# Molecular recognition of DnaJ by a designed nanobody

The target is the molecular chaperone DnaJ from an unclassified Thalassotalea, possibly a single domain of it.

Target sequence: MNKYRLVLVTFSLFTALSANAKTSIGYDSVESALTALKSKQGAQFSQQGGWTIVAEQEDGDYVLWSFTPTEHDAHPAAVKRKIVEKDKQIHIEMTALCQASKSQCDALIEEFKLLNDKIRQSMSQQ

Starting nanobody, numbered sequentially along the chain: QVQLQESGGGLVQPGGSLRLSCAASGTVLLKYGSGWYRQAPGKERELVASINYRGSTNYAESVEGRFTISRDNVKNTLYLQMNSLKPEDTAMYYCRDVLTQSWGQGTQVTVSS

Modelled complex:
């Protein structure tokens, strides 16, 4: 298992990747993340368009996981989105683990960035 | 498995009222943004009303003043109060969640004499 990509996603508008290098979904692999979530009290599972979706909470924050279906070009991949509610604002903290090629994983991350931008616009519009 | 379930549709006379409900379950939380859409036969699905995280609402021009969207975040339920119904309001009404981009299966509203 030496070909997957660990993706660092920061909250800042502009980036230096953190020298701390501990960016991840918090698990060594997509499979270990899914296994851990299946045993977690209160985690909710559903299917959407072949994707496995898991909702849970971390420190009172809503967390939405998206696991690729087998036929997805970036499979296996897990995208974690944590919704942080602070100062009457919503922030989406996204991390991902993608075990496919760089180009396939980059495409997945771009897809979710576009999705998050659309959602952020919907959440903040008057 | 159904994550969004609409109810409250039916047949009603012009000038009448209906209250639609959408119960969310599983992985869906409506509090981050949700809305009602409708689709009449032969037409594209259109936004009817939406409510964002802060509770700010938006309405299609054709329904403003007659319809009221509301949300109960404790019950995880979205509502649409429809008053002064017109035959033009006849459509399948769908609940949508913004965060998951999920749709319900729809509830039929028919306004006819």
């Amino acid at each position: 298992m030496n070909k997957y990509r660990l993706v660092l996603v920061t909250f800042s508008l502009f980036t230096a990747l953190s020298a701390n290098a501990k960016t991840s979904i918090g698990y060594d692999s997509v499979e270990s993340a899914l296994t851990a979530l299946k045993s977690k009290q209160g985690a909710q599972f559903s299917q959407q368009g072949g994707w496995t979706i898991v909702a849970e909470q971390e420190d009172g924050d809503y967390v939405l996981w998206s696991f690729t279906p087998t036929e997805h070009d970036a499979h296996p991949a897990a995208v974690k989105r944590k919704i942080v509610e602070k100062d009457k604002q919503i922030h989406i903290e996204m991390t991902a683990l993608c075990q496919a090629s760089k180009s396939q994983c980059d495409a997945l991350i771009e897809e979710f960035k576009l999705l998050n931008d659309k959602i952020r616009q919907s959440m903040s519009q008057q | 498995q159904v994550q969004l379930q609409e109810s409250g549709g039916g047949l009603v006379q012009p000038g009448g009222s209906l209250r639609l409900s959408c119960a969310a379950s599983g992985t869906v939380l409506l509090k981050y943004g949700s809305g009602w859409y409708r689709q009449a036969p032969g037409k594209e699905r259109e936004l009817v009303a939406s409510i964002n995280y802060r509770g700010s609402t938006n309405y299609a021009e054709s329904v403003e003043g007659r319809f009221t969207i509301s949300r109960d975040n404790v019950k995880n339920t979205l509502y649409l109060q429809m008053n002064s119904l017109k035959p033009e309001d006849t459509a399948m009404y769908y609940c949508r969640d913004v965060l998951t981009q999920s749709w319900g299966q729809g509830t039929q509203v028919t306004v006819s004499s």

All structures and outcomes here come from computational prediction, and none has been measured in an experiment.

## 1. R54L

R54, in the binder's CDR2, hydrogen-bonds to the backbone of target K88. With leucine in its place, predicted binding is essentially unchanged, and the starting nanobody remains the working design. L54 rests against K88, so nonpolar contact may compensate for the lost bond.

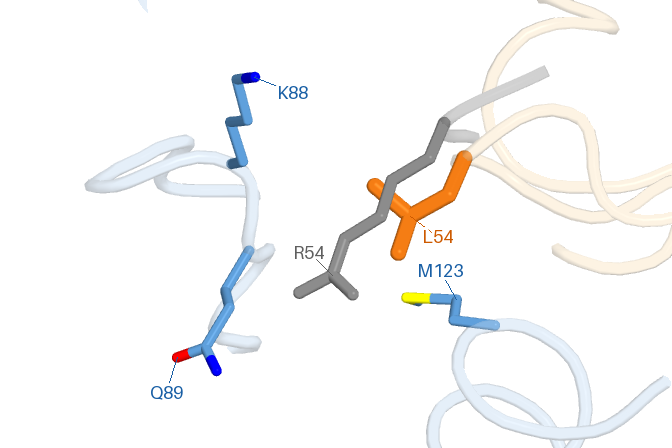
R54L, with the old side chain in gray, the new one in orange, and target K88, Q89 and M123 in blue. Only one of the repeated predictions is pictured each time, with dashes for its possible hydrogen bonds; the text counts only contacts that most of the models share.

## 2. V28A

V28 in CDR1 only grazes target Y62. Shortening it to alanine leaves the modelled interaction about as strong, and the substitution is not kept. A28 has no steady target contact, which suggests that the valine contributes little.

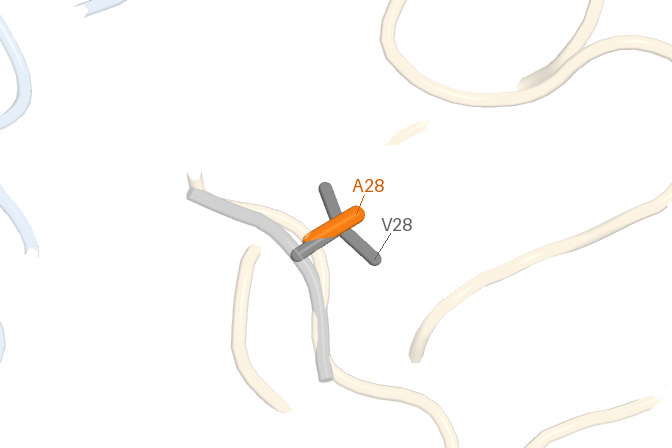
V28A, with no target residue near enough to be drawn.

## 3. L29P/T100S

L29 in CDR1 lies against target Y62, while T100 in CDR3 touches target L64 and hydrogen-bonds through its backbone to target Q48. Predicted binding is weaker, so the pair is dropped.

P29 still meets Y62, and S100 keeps the backbone bond but loses L64. Binder T27 also loses its hydrogen bond to target S46 and its contact with target F45. These losses may explain the decline, although neither substitution can be singled out.

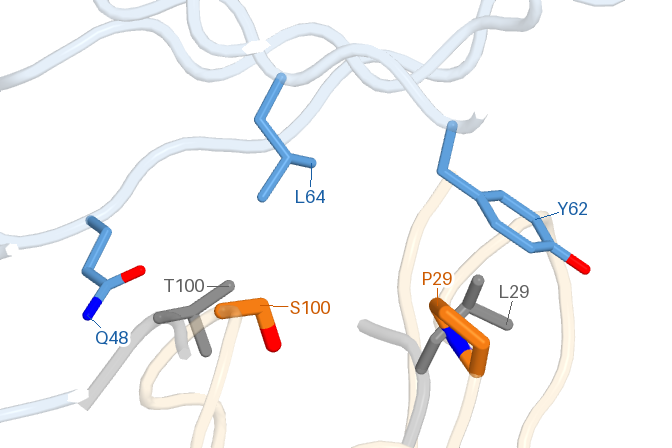
L29P and T100S with target Q48, Y62 and L64.

## 4. S56N

S56 in CDR2 touches Q126, the last residue of the target chain. Asparagine makes no appreciable difference to predicted binding, and serine stays. N56 meets the same glutamine, so this site seems to accept either small polar side chain.

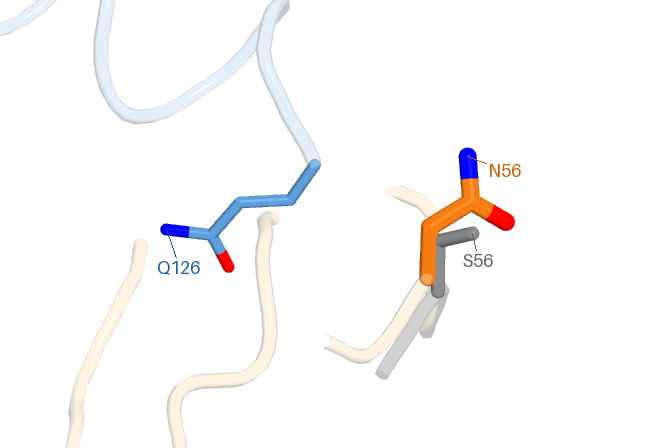
S56N beside target Q126.

## 5. V28A/L29P

These CDR1 neighbors both lie near target Y62, V28 loosely and L29 in direct contact. The modelled interaction gets stronger, and this becomes the working design.

The new side chains meet Y62 much as before, but the preceding residues change partners. The backbone of binder G26 now hydrogen-bonds to target Q44 and Y62, while binder T27 gives up its backbone bond to Y62 and its packing against target V54 and A55. Since V28A alone is neutral, proline probably helps here by restricting the loop's shape. Design 3 suggests that this benefit depends on context.

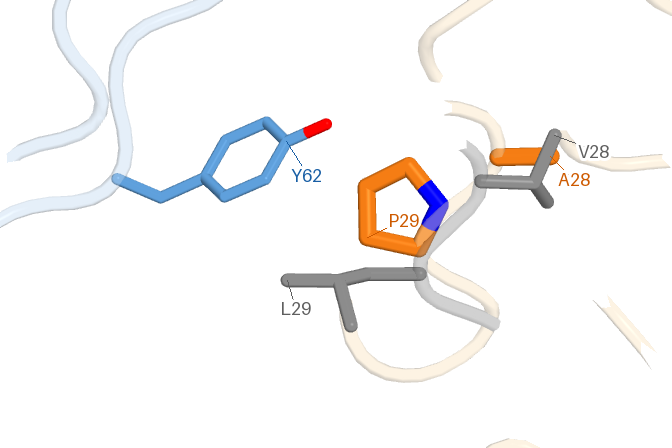
V28A and L29P next to target Y62.

## 6. Y53F/T100I

Y53 in CDR2 hydrogen-bonds to target E85 and lies against E85, K88 and I90. Binder T100 contacts target Q48 and L64. Predicted binding is reduced, and neither substitution is retained.

F53 still touches E85 and I90 but lacks the hydroxyl needed for the hydrogen bond. I100 adds packing with target Q48 and I53. The lost bond is a plausible cause, though extra bulk at position 100 may also be unfavorable.

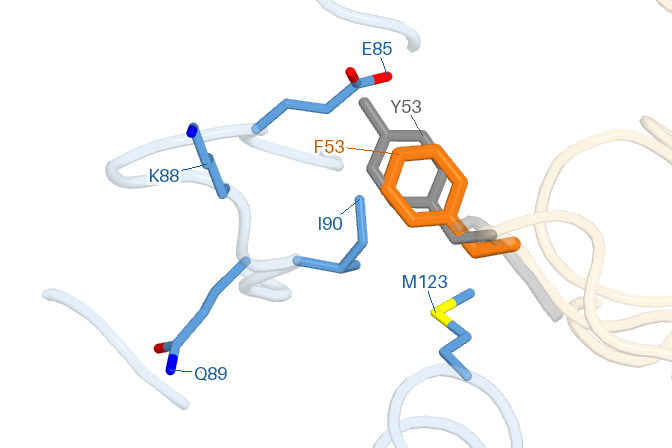
Y53F among target E85, K88, Q89, I90 and M123.

## 7. P29F

Phenylalanine replaces the CDR1 proline that rests on target Y62. The result is expected to be a weaker binder, so proline stays. F29 still reaches Y62, but binder G26 loses its backbone bonds and T27 resumes its earlier contacts. This reversal supports the idea that proline shapes the loop in a way that leucine and phenylalanine do not.

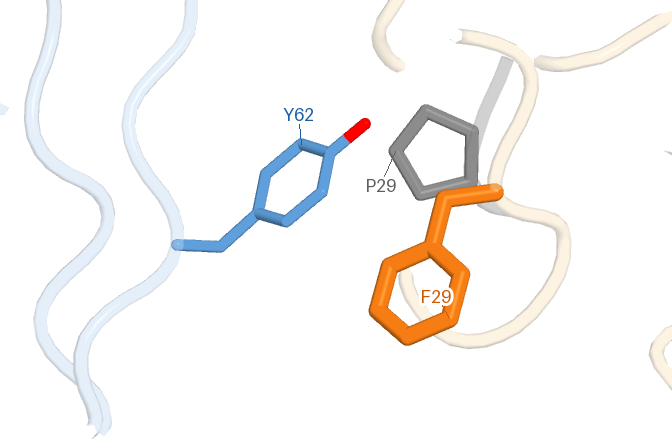
P29F beside target Y62.

## 8. K31R/Y32V

In CDR1, K31 forms a salt bridge with target E85. Y32 hydrogen-bonds to the same glutamate and also covers target Y62, I83 and I90. Predicted binding is far weaker, and the pair is discarded.

R31 keeps the positive charge but finds no steady partner, and V32 merely brushes target M123. Losing both the polar links to E85 and the aromatic packing probably accounts for the large effect, with each substitution's share unknown.

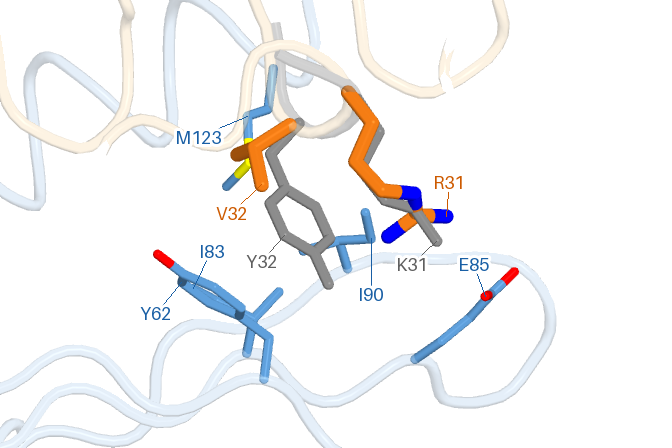
K31R and Y32V with target Y62, I83, E85, I90 and M123.

## 9. Y53G/T57V

Both positions belong to CDR2: Y53 engages target E85, K88 and I90, whereas T57 hardly reaches target Q126. The modelled interaction gets much weaker, and the working design stands.

V57 is as peripheral as the threonine, while G53 has only faint contact with target S122 and M123. Removal of the tyrosine's ring and hydroxyl is the likelier cause, although it is not tested alone.

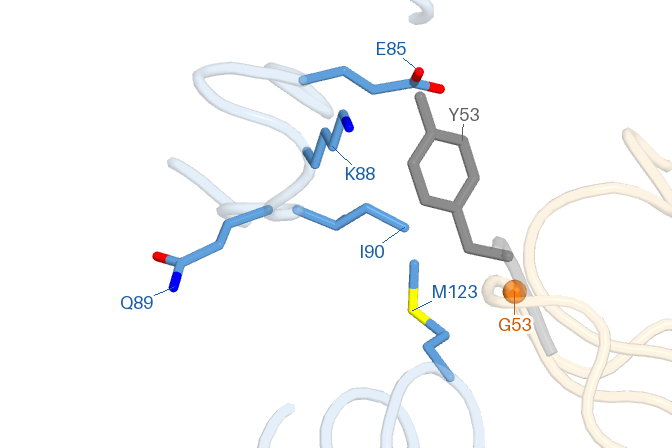
Y53G with target E85, K88, Q89, I90 and M123.

## 10. G33Y/R54L

G33 in CDR1 makes no lasting target contact, and R54 in CDR2 bonds to the backbone of target K88. Predicted binding is improved, and both substitutions enter the working design.

Y33 lies on I119 and S122 of a target helix, and L54 spans target K88 and M123. Binder N52 gains a hydrogen bond to the S122 backbone and binder Y53 reaches M123, while binder Y32 and L99 lose target Y62. Broader coverage of the helix is the likely benefit. R54L alone is neutral in design 1, which points to position 33 or to cooperation within the pair.

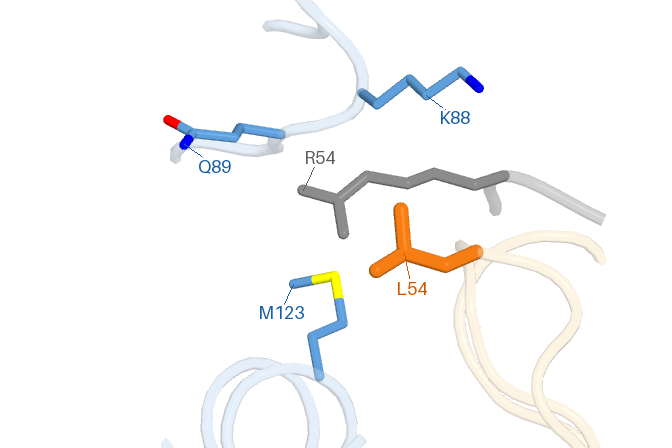
R54L near target K88, Q89 and M123.

## 11. T100S

T100 in CDR3 now touches only target L64. With serine, which lacks threonine's methyl group, the nanobody is expected to be a stronger binder, and the substitution is carried forward.

S100 scarcely meets L64, while binder Y33 gains contact with target K118. The local contacts do not explain the gain, though a smaller residue may let the binder settle against the helix. The same substitution is part of design 3, so its value may depend on the surrounding sequence.

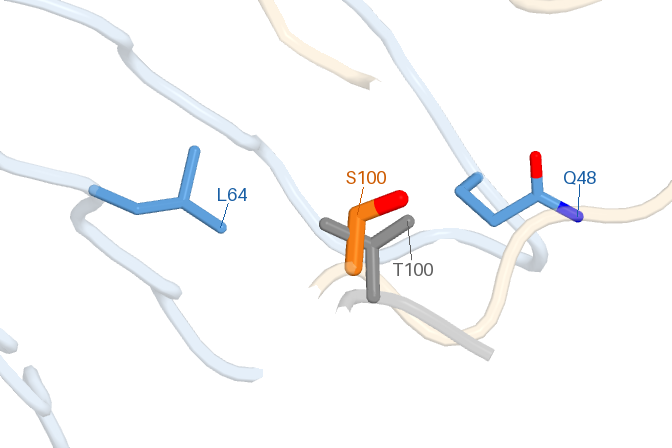
T100S with target Q48 and L64.

## 12. N52T

N52 in CDR2 hydrogen-bonds to the backbone of target S122 and sits against S122 and M123. Threonine greatly reduces predicted binding and is not adopted.

T52 touches S122 without the bond, and both it and binder L54 lose M123. Although polar, the shorter, branched side chain probably cannot reach where the asparagine amide does.

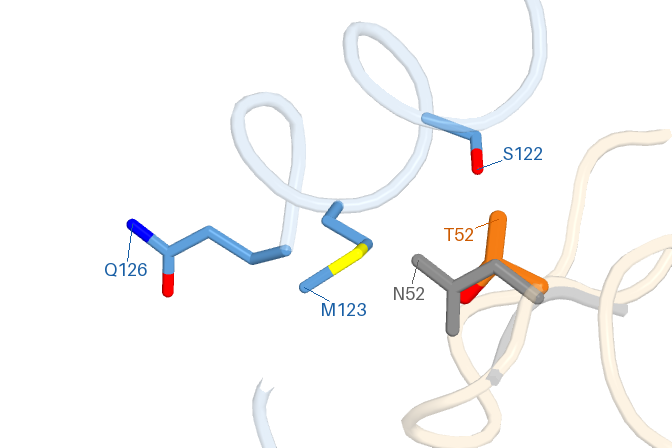
N52T beside target S122, M123 and Q126.

## 13. Y33N/Q101N

Binder Y33 covers target K118, I119 and S122, and Q101 in CDR3 touches target L115. Predicted binding stays about the same, so the working design is left as it is.

N101 preserves the L115 contact, but N33 only skims the helix, and binder R96 now lies near the like-charged K118. The contacts do not explain this tolerance, which cautions against crediting the tyrosine ring alone for design 10.

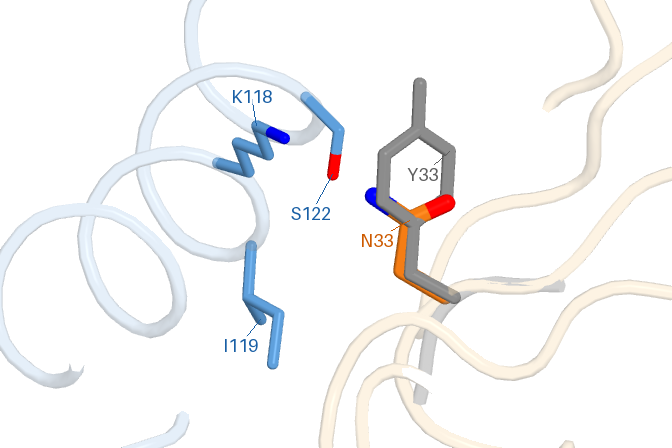
Y33N with target K118, I119 and S122.

## 14. Y33I/L54M

Y33 in CDR1 lies along the target helix, and L54 in CDR2 bridges target K88 and M123. This design is expected to be a much weaker binder and is set aside.

I33 contacts target I119, S122 and M123 but not K118, and M54 retains only K88. Binder N52 also loses its packing against S122. Branching at position 33 or a more flexible chain at 54 may disturb the fit, so hydrophobic character alone appears insufficient.

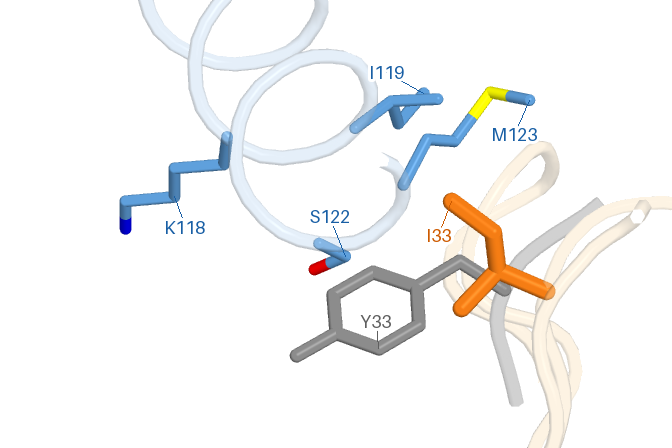
Y33I among target K118, I119, S122 and M123.

## 15. V98A

V98 in CDR3 rests against target K118 and I119. With alanine the modelled interaction holds roughly steady, and valine is kept. A98 only grazes I119, and binder Y33 loses K118, suggesting that these contacts are dispensable here.

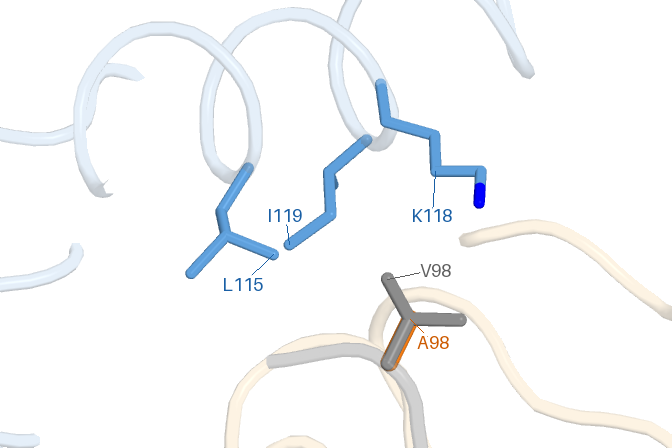
V98A with target L115, K118 and I119.

## 16. Y53W/S102D

Binder Y53 hydrogen-bonds to target E85 and nestles among target K88, Q89, I90 and M123. S102 in CDR3 lightly touches target Q48. Predicted binding is far weaker, and neither substitution is kept.

The binder shifts on the target. W53 retains only I90, D102 presses against Q48, and the backbone bonds of binder G26 disappear. The bulky indole may not fit the tyrosine's site, although the new negative charge could contribute.

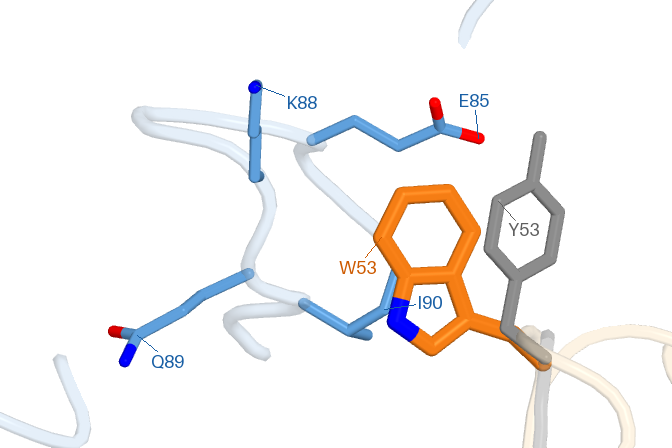
Y53W with target E85, K88, Q89 and I90, the old binder superimposed on the new pose.

## 17. K31N/L54N

K31 in CDR1 pairs with the charge of target E85, and L54 in CDR2 contacts target K88 and M123. Predicted binding is sharply reduced, and the pair is rejected.

The variant cannot be placed reliably on the target, so its contacts are unknown. Asparagine offers neither lysine's charge nor leucine's nonpolar surface, and either loss could matter.

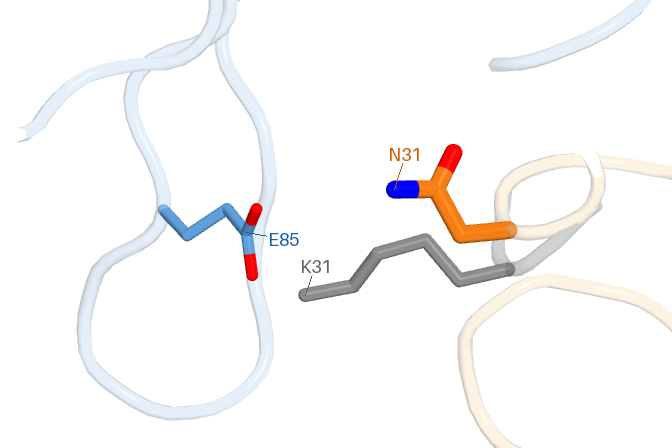
K31N beside target E85, the variant superimposed on the earlier design's pose.

## What this target wants from a binder

The best design is design 11, which carries V28A/L29P/G33Y/R54L/T100S. Its interface is modelled with confidence, and its predicted binding is far stronger than that of the starting nanobody.

Final sequence: QVQLQESGGGLVQPGGSLRLSCAASGTAPLKYYSGWYRQAPGKERELVASINYLGSTNYAESVEGRFTISRDNVKNTLYLQMNSLKPEDTAMYYCRDVLSQSWGQGTQVTVSS

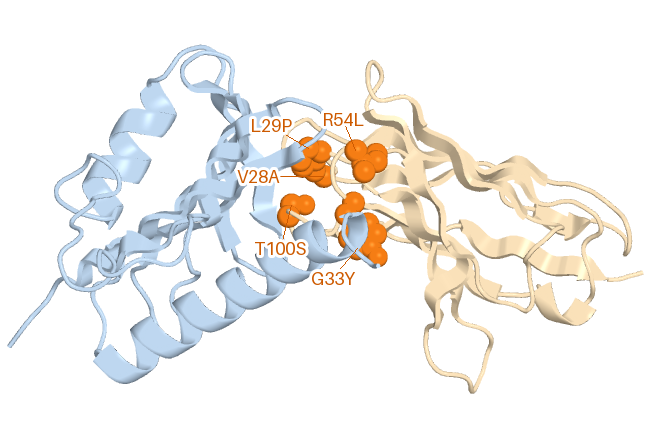
The final complex, with the target in pale blue, the binder in pale orange, and side chains that differ from the start as orange spheres.

Around target E85 and I90, the predictions favor a lysine at binder position 31 for the salt bridge and tyrosines at 32 and 53, which combine hydrogen bonding with aromatic packing. At the target helix, they favor the amide of binder N52 for the S122 backbone and a leucine at 54 against M123. Position 33 accommodates tyrosine and apparently asparagine.

Near target Q44 and Y62, the preference is for binder P29 alongside A28, probably to position the G26 backbone. In the final CDR3, a small serine is preferred at 100, while 98 and 101 tolerate shorter side chains. Binder Q3, T27 and L99 also contact the target, but their preferences are untested.

The predictions argue directly against threonine at 52 and phenylalanine at 29. With the caution due to paired substitutions, they also discourage replacing the binder's partners for E85, even with similar residues, and exchanging Y33 and L54 for hydrophobic side chains of a different shape.